# Swaps on a nanobody against barrier-to-autointegration factor

Target, barrier-to-autointegration factor: MSSTSQKHRDFVAEPMGEKPVGSLAGIGDVLGRKLEEKGFDKAYVVLGQFLVLRKDEELFREWLKETCGANAKQSRDCSGCLREWCDAFL

Starting nanobody, numbered straight along the chain: EVQLVESGGGLVQPGGSLRLSCAASGVTSSDYIMGWFRQAPGKGREFVATHINRGGRSRTNYADSVKGRFTISRDNAGNSVYLQMNSLRAEDTAVYYCLFLDLEGVRDGGLPLYWGQGTQVTVSS

Folding the sequences together gives this model.
Amino acid sequence: MSSTSQKHRDFVAEPMGEKPVGSLAGIGDVLGRKLEEKGFDKAYVVLGQFLVLRKDEELFREWLKETCGANAKQSRDCSGCLREWCDAFL
Amino acid sequence: EVQLVESGGGLVQPGGSLRLSCAASGVTSSDYIMGWFRQAPGKGREFVATHINRGGRSRTNYADSVKGRFTISRDNAGNSVYLQMNSLRAEDTAVYYCLFLDLEGVRDGGLPLYWGQGTQVTVSS
């Protein structure tokens, strides 16, 4: 049994569709709003950025910190959520 | 299907400038990421710069090694992206690849990531 959050499990259980960026593990209202201001309003846009960085989670986490101020835990939660989603659906 | 054609590579002296172009055809999405990666001999592909186009909003990202020297841009009318490279150094020598990622395709559960054939940039005195 994973120690991942319910938010993480809910996200990876189905195709993300048009889910808001705040649906990603580690991305709450504050970080989500900052991301929306920079054009990352939907989870799939953030997934696009993750994919461009060739699933390099360290590089993605640095981008996330610079873009919305995510801390280490929030960044790991988000990148892990995206990686697991990709493994399941891509 | 999307096709990418790079141009603008060549031989240049250190301190010089080049402008790379990437023309995309077959694009049906209004939401996408375009950008550049490079590959030096014997190394893996390295991120250089990206431009995200999203509902009238855009964002650029650069690798630390090129910040302040390289500028990515897009033409207003089309699906072309450019990389202006200034103050070139020997370590910028590489094959530069254009990439295109269709964000609408990602939304729909695909992985429509496309690469160009590459253009050689050589910085040598």

Every structure and every verdict on binding below was computed; nothing was measured.

## The CDR2 tip and CDR1

The first mutant had isoleucine in place of Arg54, in CDR2. The starting design was the reference, and its predicted complex was too uncertain to say what Arg54 touched. The swap was predicted to weaken affinity for the target, so the reference stayed. Ile54 could not be placed reliably either, so no contact explains the loss.

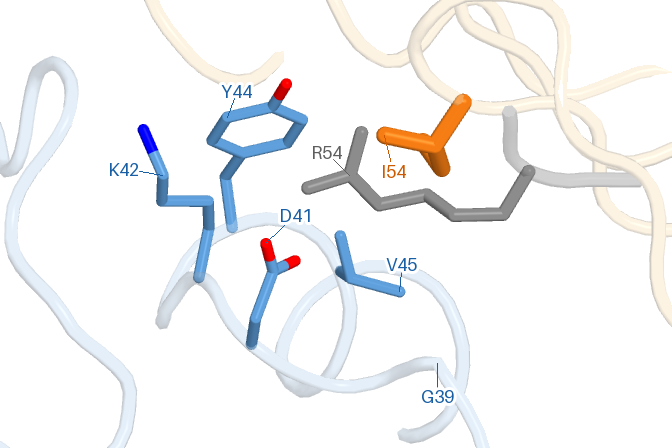
Isoleucine (orange) in place of Arg54 (gray), with target residues Gly39, Asp41, Lys42, Tyr44 and Val45 in blue. Each close-up shows one of several predicted models, with close polar atoms joined by dashes; a bond that most other predictions lack is treated as absent in the text.

The next mutant put methionine in place of Arg54, whose partners on the target were still unresolved. It was predicted to bind more weakly than the reference, which was kept. Met54 had no dependable contacts. Isoleucine and methionine both lack arginine's positive charge, which may be what was missed.

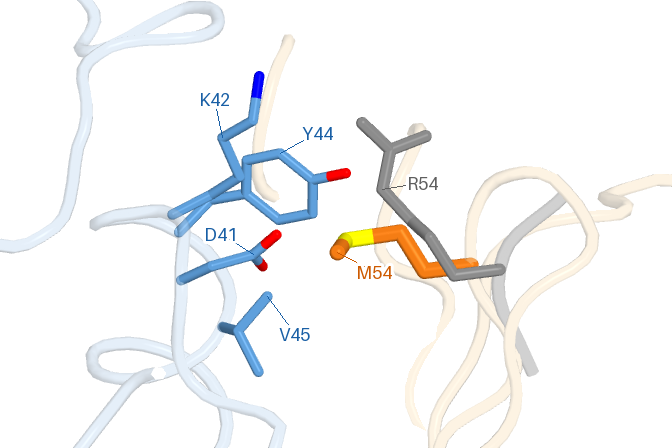
Methionine in place of Arg54, the old binder laid onto the new pose, with target residues Asp41, Lys42, Tyr44 and Val45.

In CDR1, leucine took the place of Ile33, another residue without a trustworthy position against the target. The swap appeared detrimental to binding, by prediction, and was dropped. Leu33 was no better defined. The two side chains are equally greasy and differ only in shape, and the model did not show why that should matter.

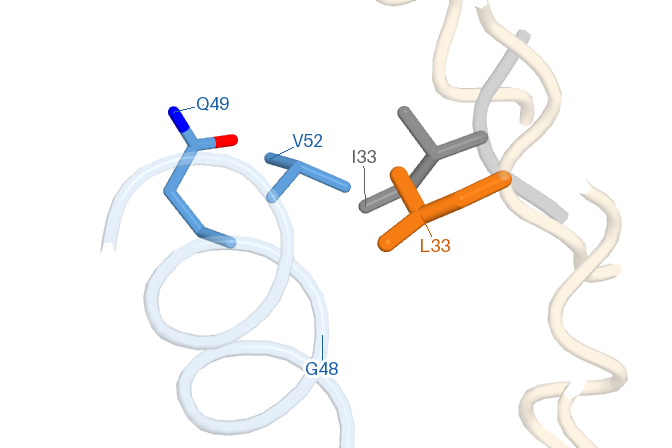
Leucine in place of Ile33, with target residues Gly48, Gln49 and Val52.

## The CDR3 loop

Asparagine then went in place of Arg107, in CDR3, where the reference again offered no reliable contacts. This mutant was predicted to bind the target worse, and the reference held. Asn107 was not confidently placed. The swap removed both a charge and a long side chain, but the model could not say which counted.

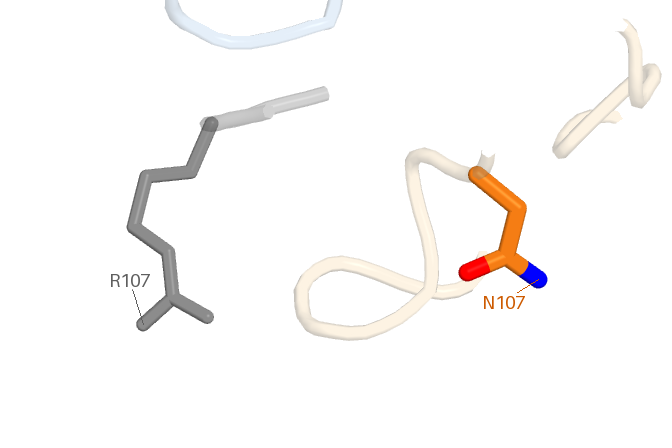
Asparagine in place of Arg107, the old binder laid onto the new pose, with no target residue close enough to be drawn.

Farther along CDR3, valine was tried in place of Leu111, whose surroundings were equally unclear. The swap was expected to boost affinity by a wide margin, and this mutant became the reference. Val111 now sat against the target's Leu51 and Leu90, in a complex predicted with more certainty. Both versions are hydrophobic, so the smaller size of valine may have suited this greasy spot better.

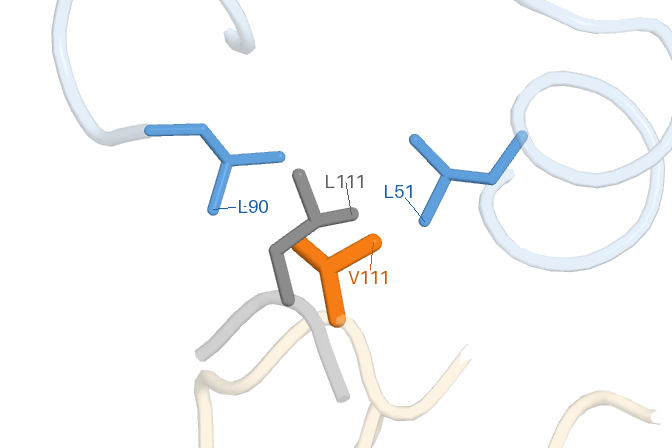
Valine in place of Leu111, with target residues Leu51 and Leu90.

Two positions earlier, asparagine replaced Gly109, which had only grazed the target's Leu90. The swap was predicted to weaken affinity, and the reference was unchanged. Yet Asn109 rested against the target's Trp85, the binder's Val106 met Gly48, and its Arg107 formed a salt bridge with Glu18. These added contacts do not explain the poorer result.

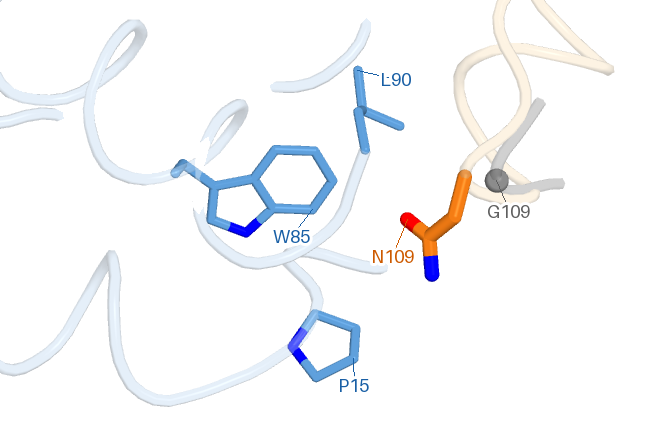
Asparagine in place of Gly109, with target residues Pro15, Trp85 and Leu90.

## The CDR2 flank and CDR1

The following mutant carried two swaps in and beside CDR2: isoleucine in place of Arg57 and glutamine in place of Arg59. Arg57 had hydrogen-bonded to the backbone of the target's Glu36, while Arg59 lay against Lys38. The pair was predicted to bind more strongly than the reference, and replaced it. Ile57 now touched Lys38 and Gly39; Gln59 touched Phe40 and hydrogen-bonded to Thr67. The binder's Thr50 also gained a hydrogen bond to Gln49. Removing positive charge near Lys38 may have helped, but the swaps were made together and their shares cannot be separated.

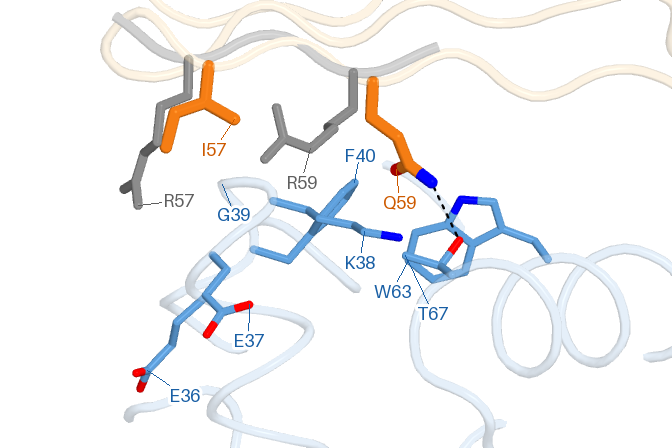
Isoleucine in place of Arg57 and glutamine in place of Arg59, with target residues Glu36, Glu37, Lys38, Gly39, Phe40, Trp63 and Thr67.

Leucine was then tried again in place of Ile33, which in this reference nestled against the target's Gly48 and Val52. The swap appeared detrimental to binding, by prediction, and was not carried forward. Leu33 met the same two residues. Elsewhere, the binder's Arg45 came close to the target's Arg54, a pairing of like charges that may have contributed to the loss.

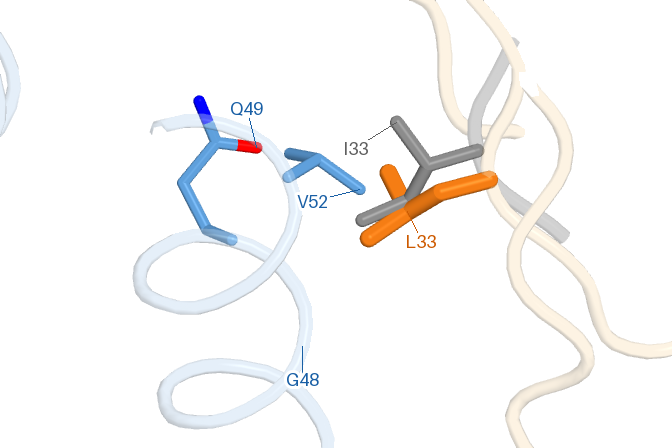
Leucine in place of Ile33, with target residues Gly48, Gln49 and Val52.

## Mid-CDR3 and the centre of CDR2

In the middle of CDR3, tyrosine went in place of Leu103, which had rested on the target's Val45. This mutant was predicted to bind the target far worse, and the reference stayed. The contact was gone from any reliable model, as Tyr103 could not be placed with confidence. Tyrosine is bulkier and more polar than leucine, so it probably suited the spot beside Val45 poorly.

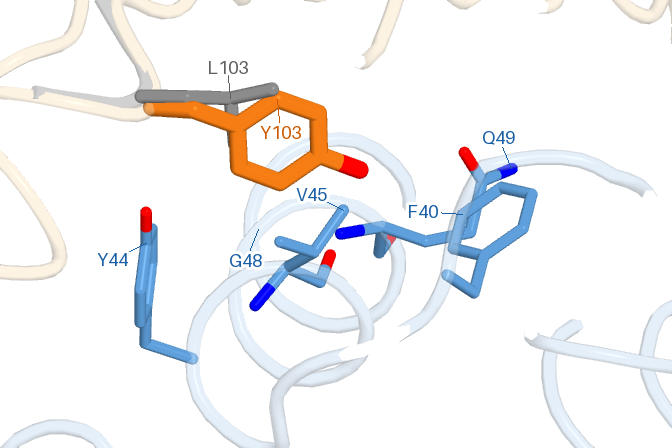
Tyrosine in place of Leu103, the variant laid onto the earlier design's pose, with target residues Phe40, Tyr44, Val45, Gly48 and Gln49.

In CDR2, leucine was put in place of Ile52, which had pressed against the target's Phe40. The swap was expected to boost affinity, and this mutant became the new reference. Leu52 kept Phe40 and added Gly39, while the binder's Arg54 gave up its packing against Gly39. The broader hydrophobic contact is a plausible reason for the gain.

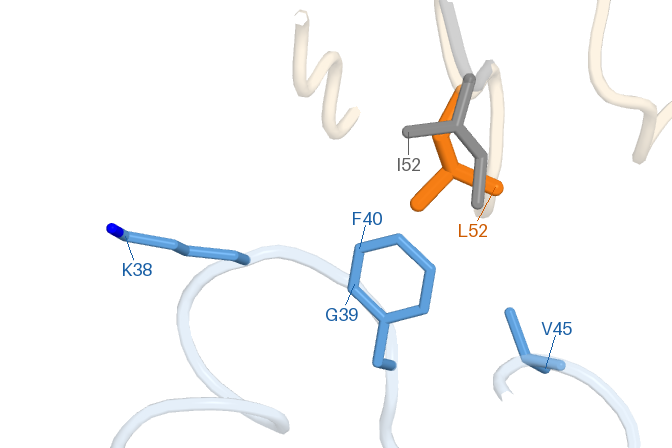
Leucine in place of Ile52, with target residues Lys38, Gly39, Phe40 and Val45.

Tyrosine next stood in place of Arg54. In the reference, Arg54 hydrogen-bonded to the backbone of the target's Gly39 and to Tyr44, formed a salt bridge with Asp41, and lay against Val45. The swap was predicted to weaken affinity, and the reference was retained. Tyr54 still touched Gly39, Asp41, Tyr44 and Val45 and hydrogen-bonded to Asp41, but, being uncharged, could not replace the salt bridge. Ile33 also lost Gln49, and Ile57 lost Lys38.

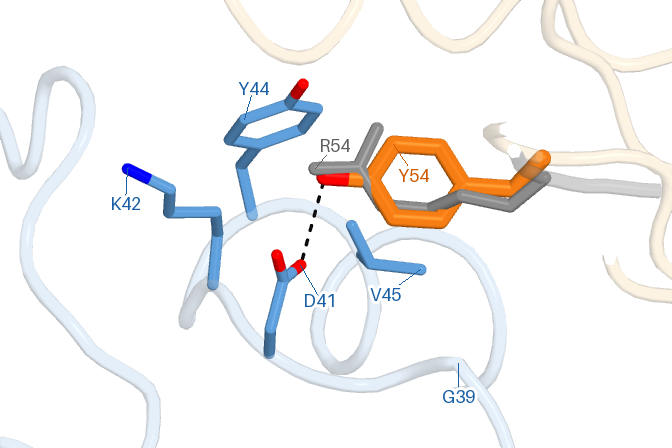
Tyrosine in place of Arg54, with target residues Gly39, Asp41, Lys42, Tyr44 and Val45.

## CDR3 and CDR2 together

Back in CDR3, leucine was placed in place of Arg107, which had lain against the target's Glu18 and Tyr44. This mutant was predicted to bind about as strongly as the reference, which was kept. Leu107 held both neighbours and added Gly17. Here packing seems to have mattered more than charge.

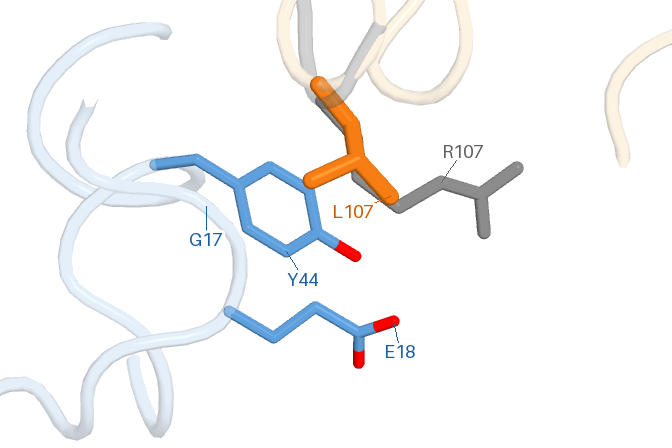
Leucine in place of Arg107, with target residues Gly17, Glu18 and Tyr44.

Another double mutant had tyrosine in place of Arg54 and tyrosine in place of Val106. Arg54 had its bonds to Gly39, Asp41 and Tyr44; Val106, in CDR3, sat against the target's Tyr44, Leu47 and Leu51. The pair appeared strongly detrimental to binding, by prediction, and was set aside. Neither tyrosine could be placed reliably. The Arg54 swap alone had cost less, so the larger tyrosine at 106 probably added to the damage, though it was never tested alone.

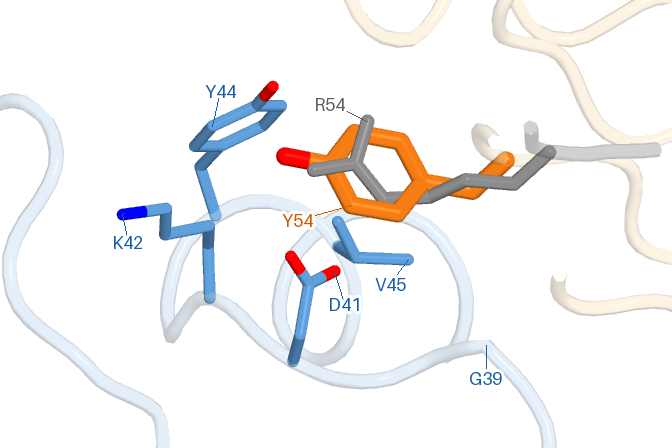
Tyrosine in place of Arg54, from the mutant that also changed Val106, laid onto the earlier design's pose, with target residues Gly39, Asp41, Lys42, Tyr44 and Val45.

Aspartate then went in place of Leu52, which had been touching the target's Gly39 and Phe40. This mutant was predicted to bind the target far worse, and the reference remained. Asp52 had no dependable contacts. A charged side chain is a poor partner for the aromatic Phe40, which likely explains the loss.

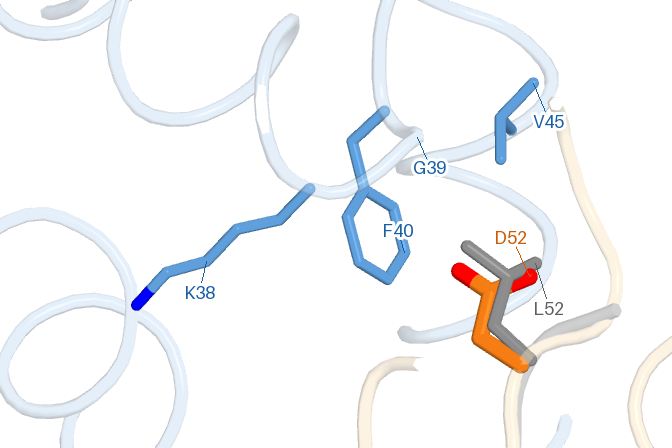
Aspartate in place of Leu52, the variant laid onto the earlier design's pose, with target residues Lys38, Gly39, Phe40 and Val45.

Histidine was also tried in place of Leu52, with the same Gly39 and Phe40 contacts at stake. The swap was expected to reduce affinity, and was not kept. His52 touched Phe40 and Val45 but lost Gly39, and the binder's Ile33 and Thr50 both lost their contacts with Gln49. Histidine is more polar than leucine, which may suit this hydrophobic patch less well.

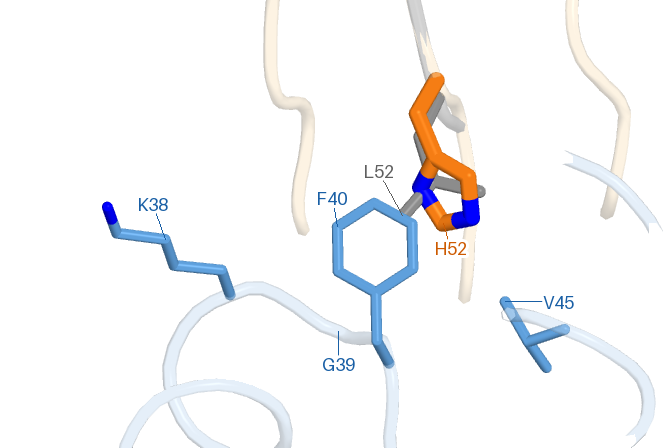
Histidine in place of Leu52, with target residues Lys38, Gly39, Phe40 and Val45.

Finally, aspartate stood in place of Arg54, with its salt bridge to Asp41 and its hydrogen bonds to Gly39 and Tyr44. The swap was predicted to weaken affinity severely, and the reference stood. Asp54 could not be placed with confidence. Its negative charge would be expected to repel Asp41 where arginine had attracted it.

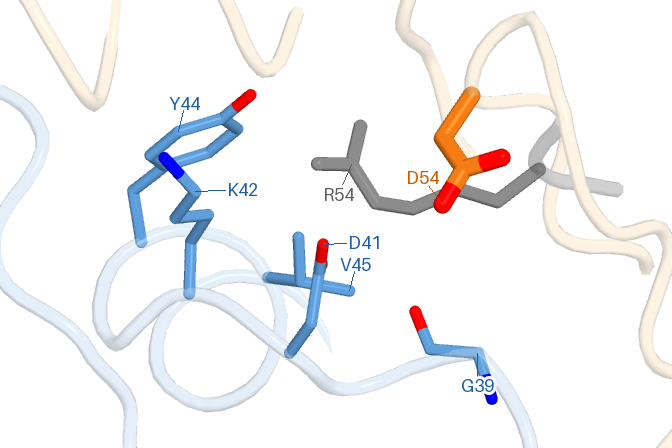
Aspartate in place of Arg54, with target residues Gly39, Asp41, Lys42, Tyr44 and Val45.

## The complete interface

The best design overall was the mutant that brought in Leu52, which also carried Ile57, Gln59 and Val111. It was predicted to bind far better than the starting nanobody, through a confidently modelled interface.

Final design: EVQLVESGGGLVQPGGSLRLSCAASGVTSSDYIMGWFRQAPGKGREFVATHLNRGGISQTNYADSVKGRFTISRDNAGNSVYLQMNSLRAEDTAVYYCLFLDLEGVRDGGVPLYWGQGTQVTVSS

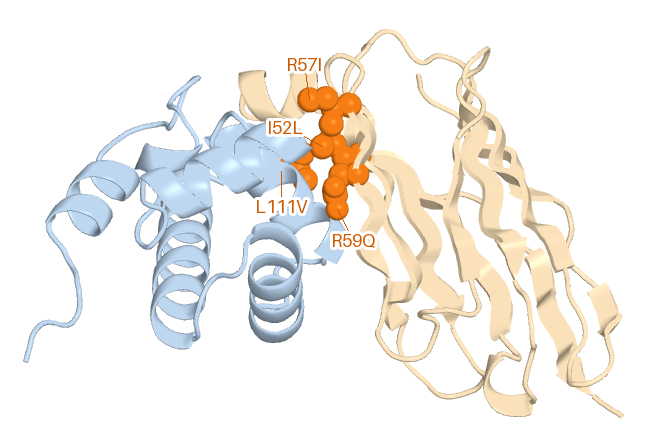
The whole final complex, with the target in pale blue, the binder in pale orange, and the side chains that differ from the start as orange spheres.

## What this target wants from a binder

The predictions favor arginine at position 54, where it can pair with the target's Asp41 and reach Gly39 and Tyr44. Isoleucine, methionine and tyrosine all fell short there, and aspartate did much worse.

Position 52 calls for a greasy side chain against Gly39 and Phe40. Leucine was favored over isoleucine; histidine and especially aspartate are best avoided.

In CDR3, the predictions favor compact hydrophobic residues: valine at 111 against Leu51 and Leu90, and leucine rather than tyrosine at 103 beside Val45. Valine at 106 looks worth keeping, though the evidence comes from a double mutant. Position 107 accepted leucine as readily as arginine, while asparagine did worse in an earlier, poorly resolved background. Glycine was preferred to asparagine at 109, for reasons the contacts do not show.

Isoleucine at 33 beat leucine twice, again without a clear cause. Isoleucine at 57 and glutamine at 59 are favored as a pair over two arginines near Lys38, but which of them matters more remains open.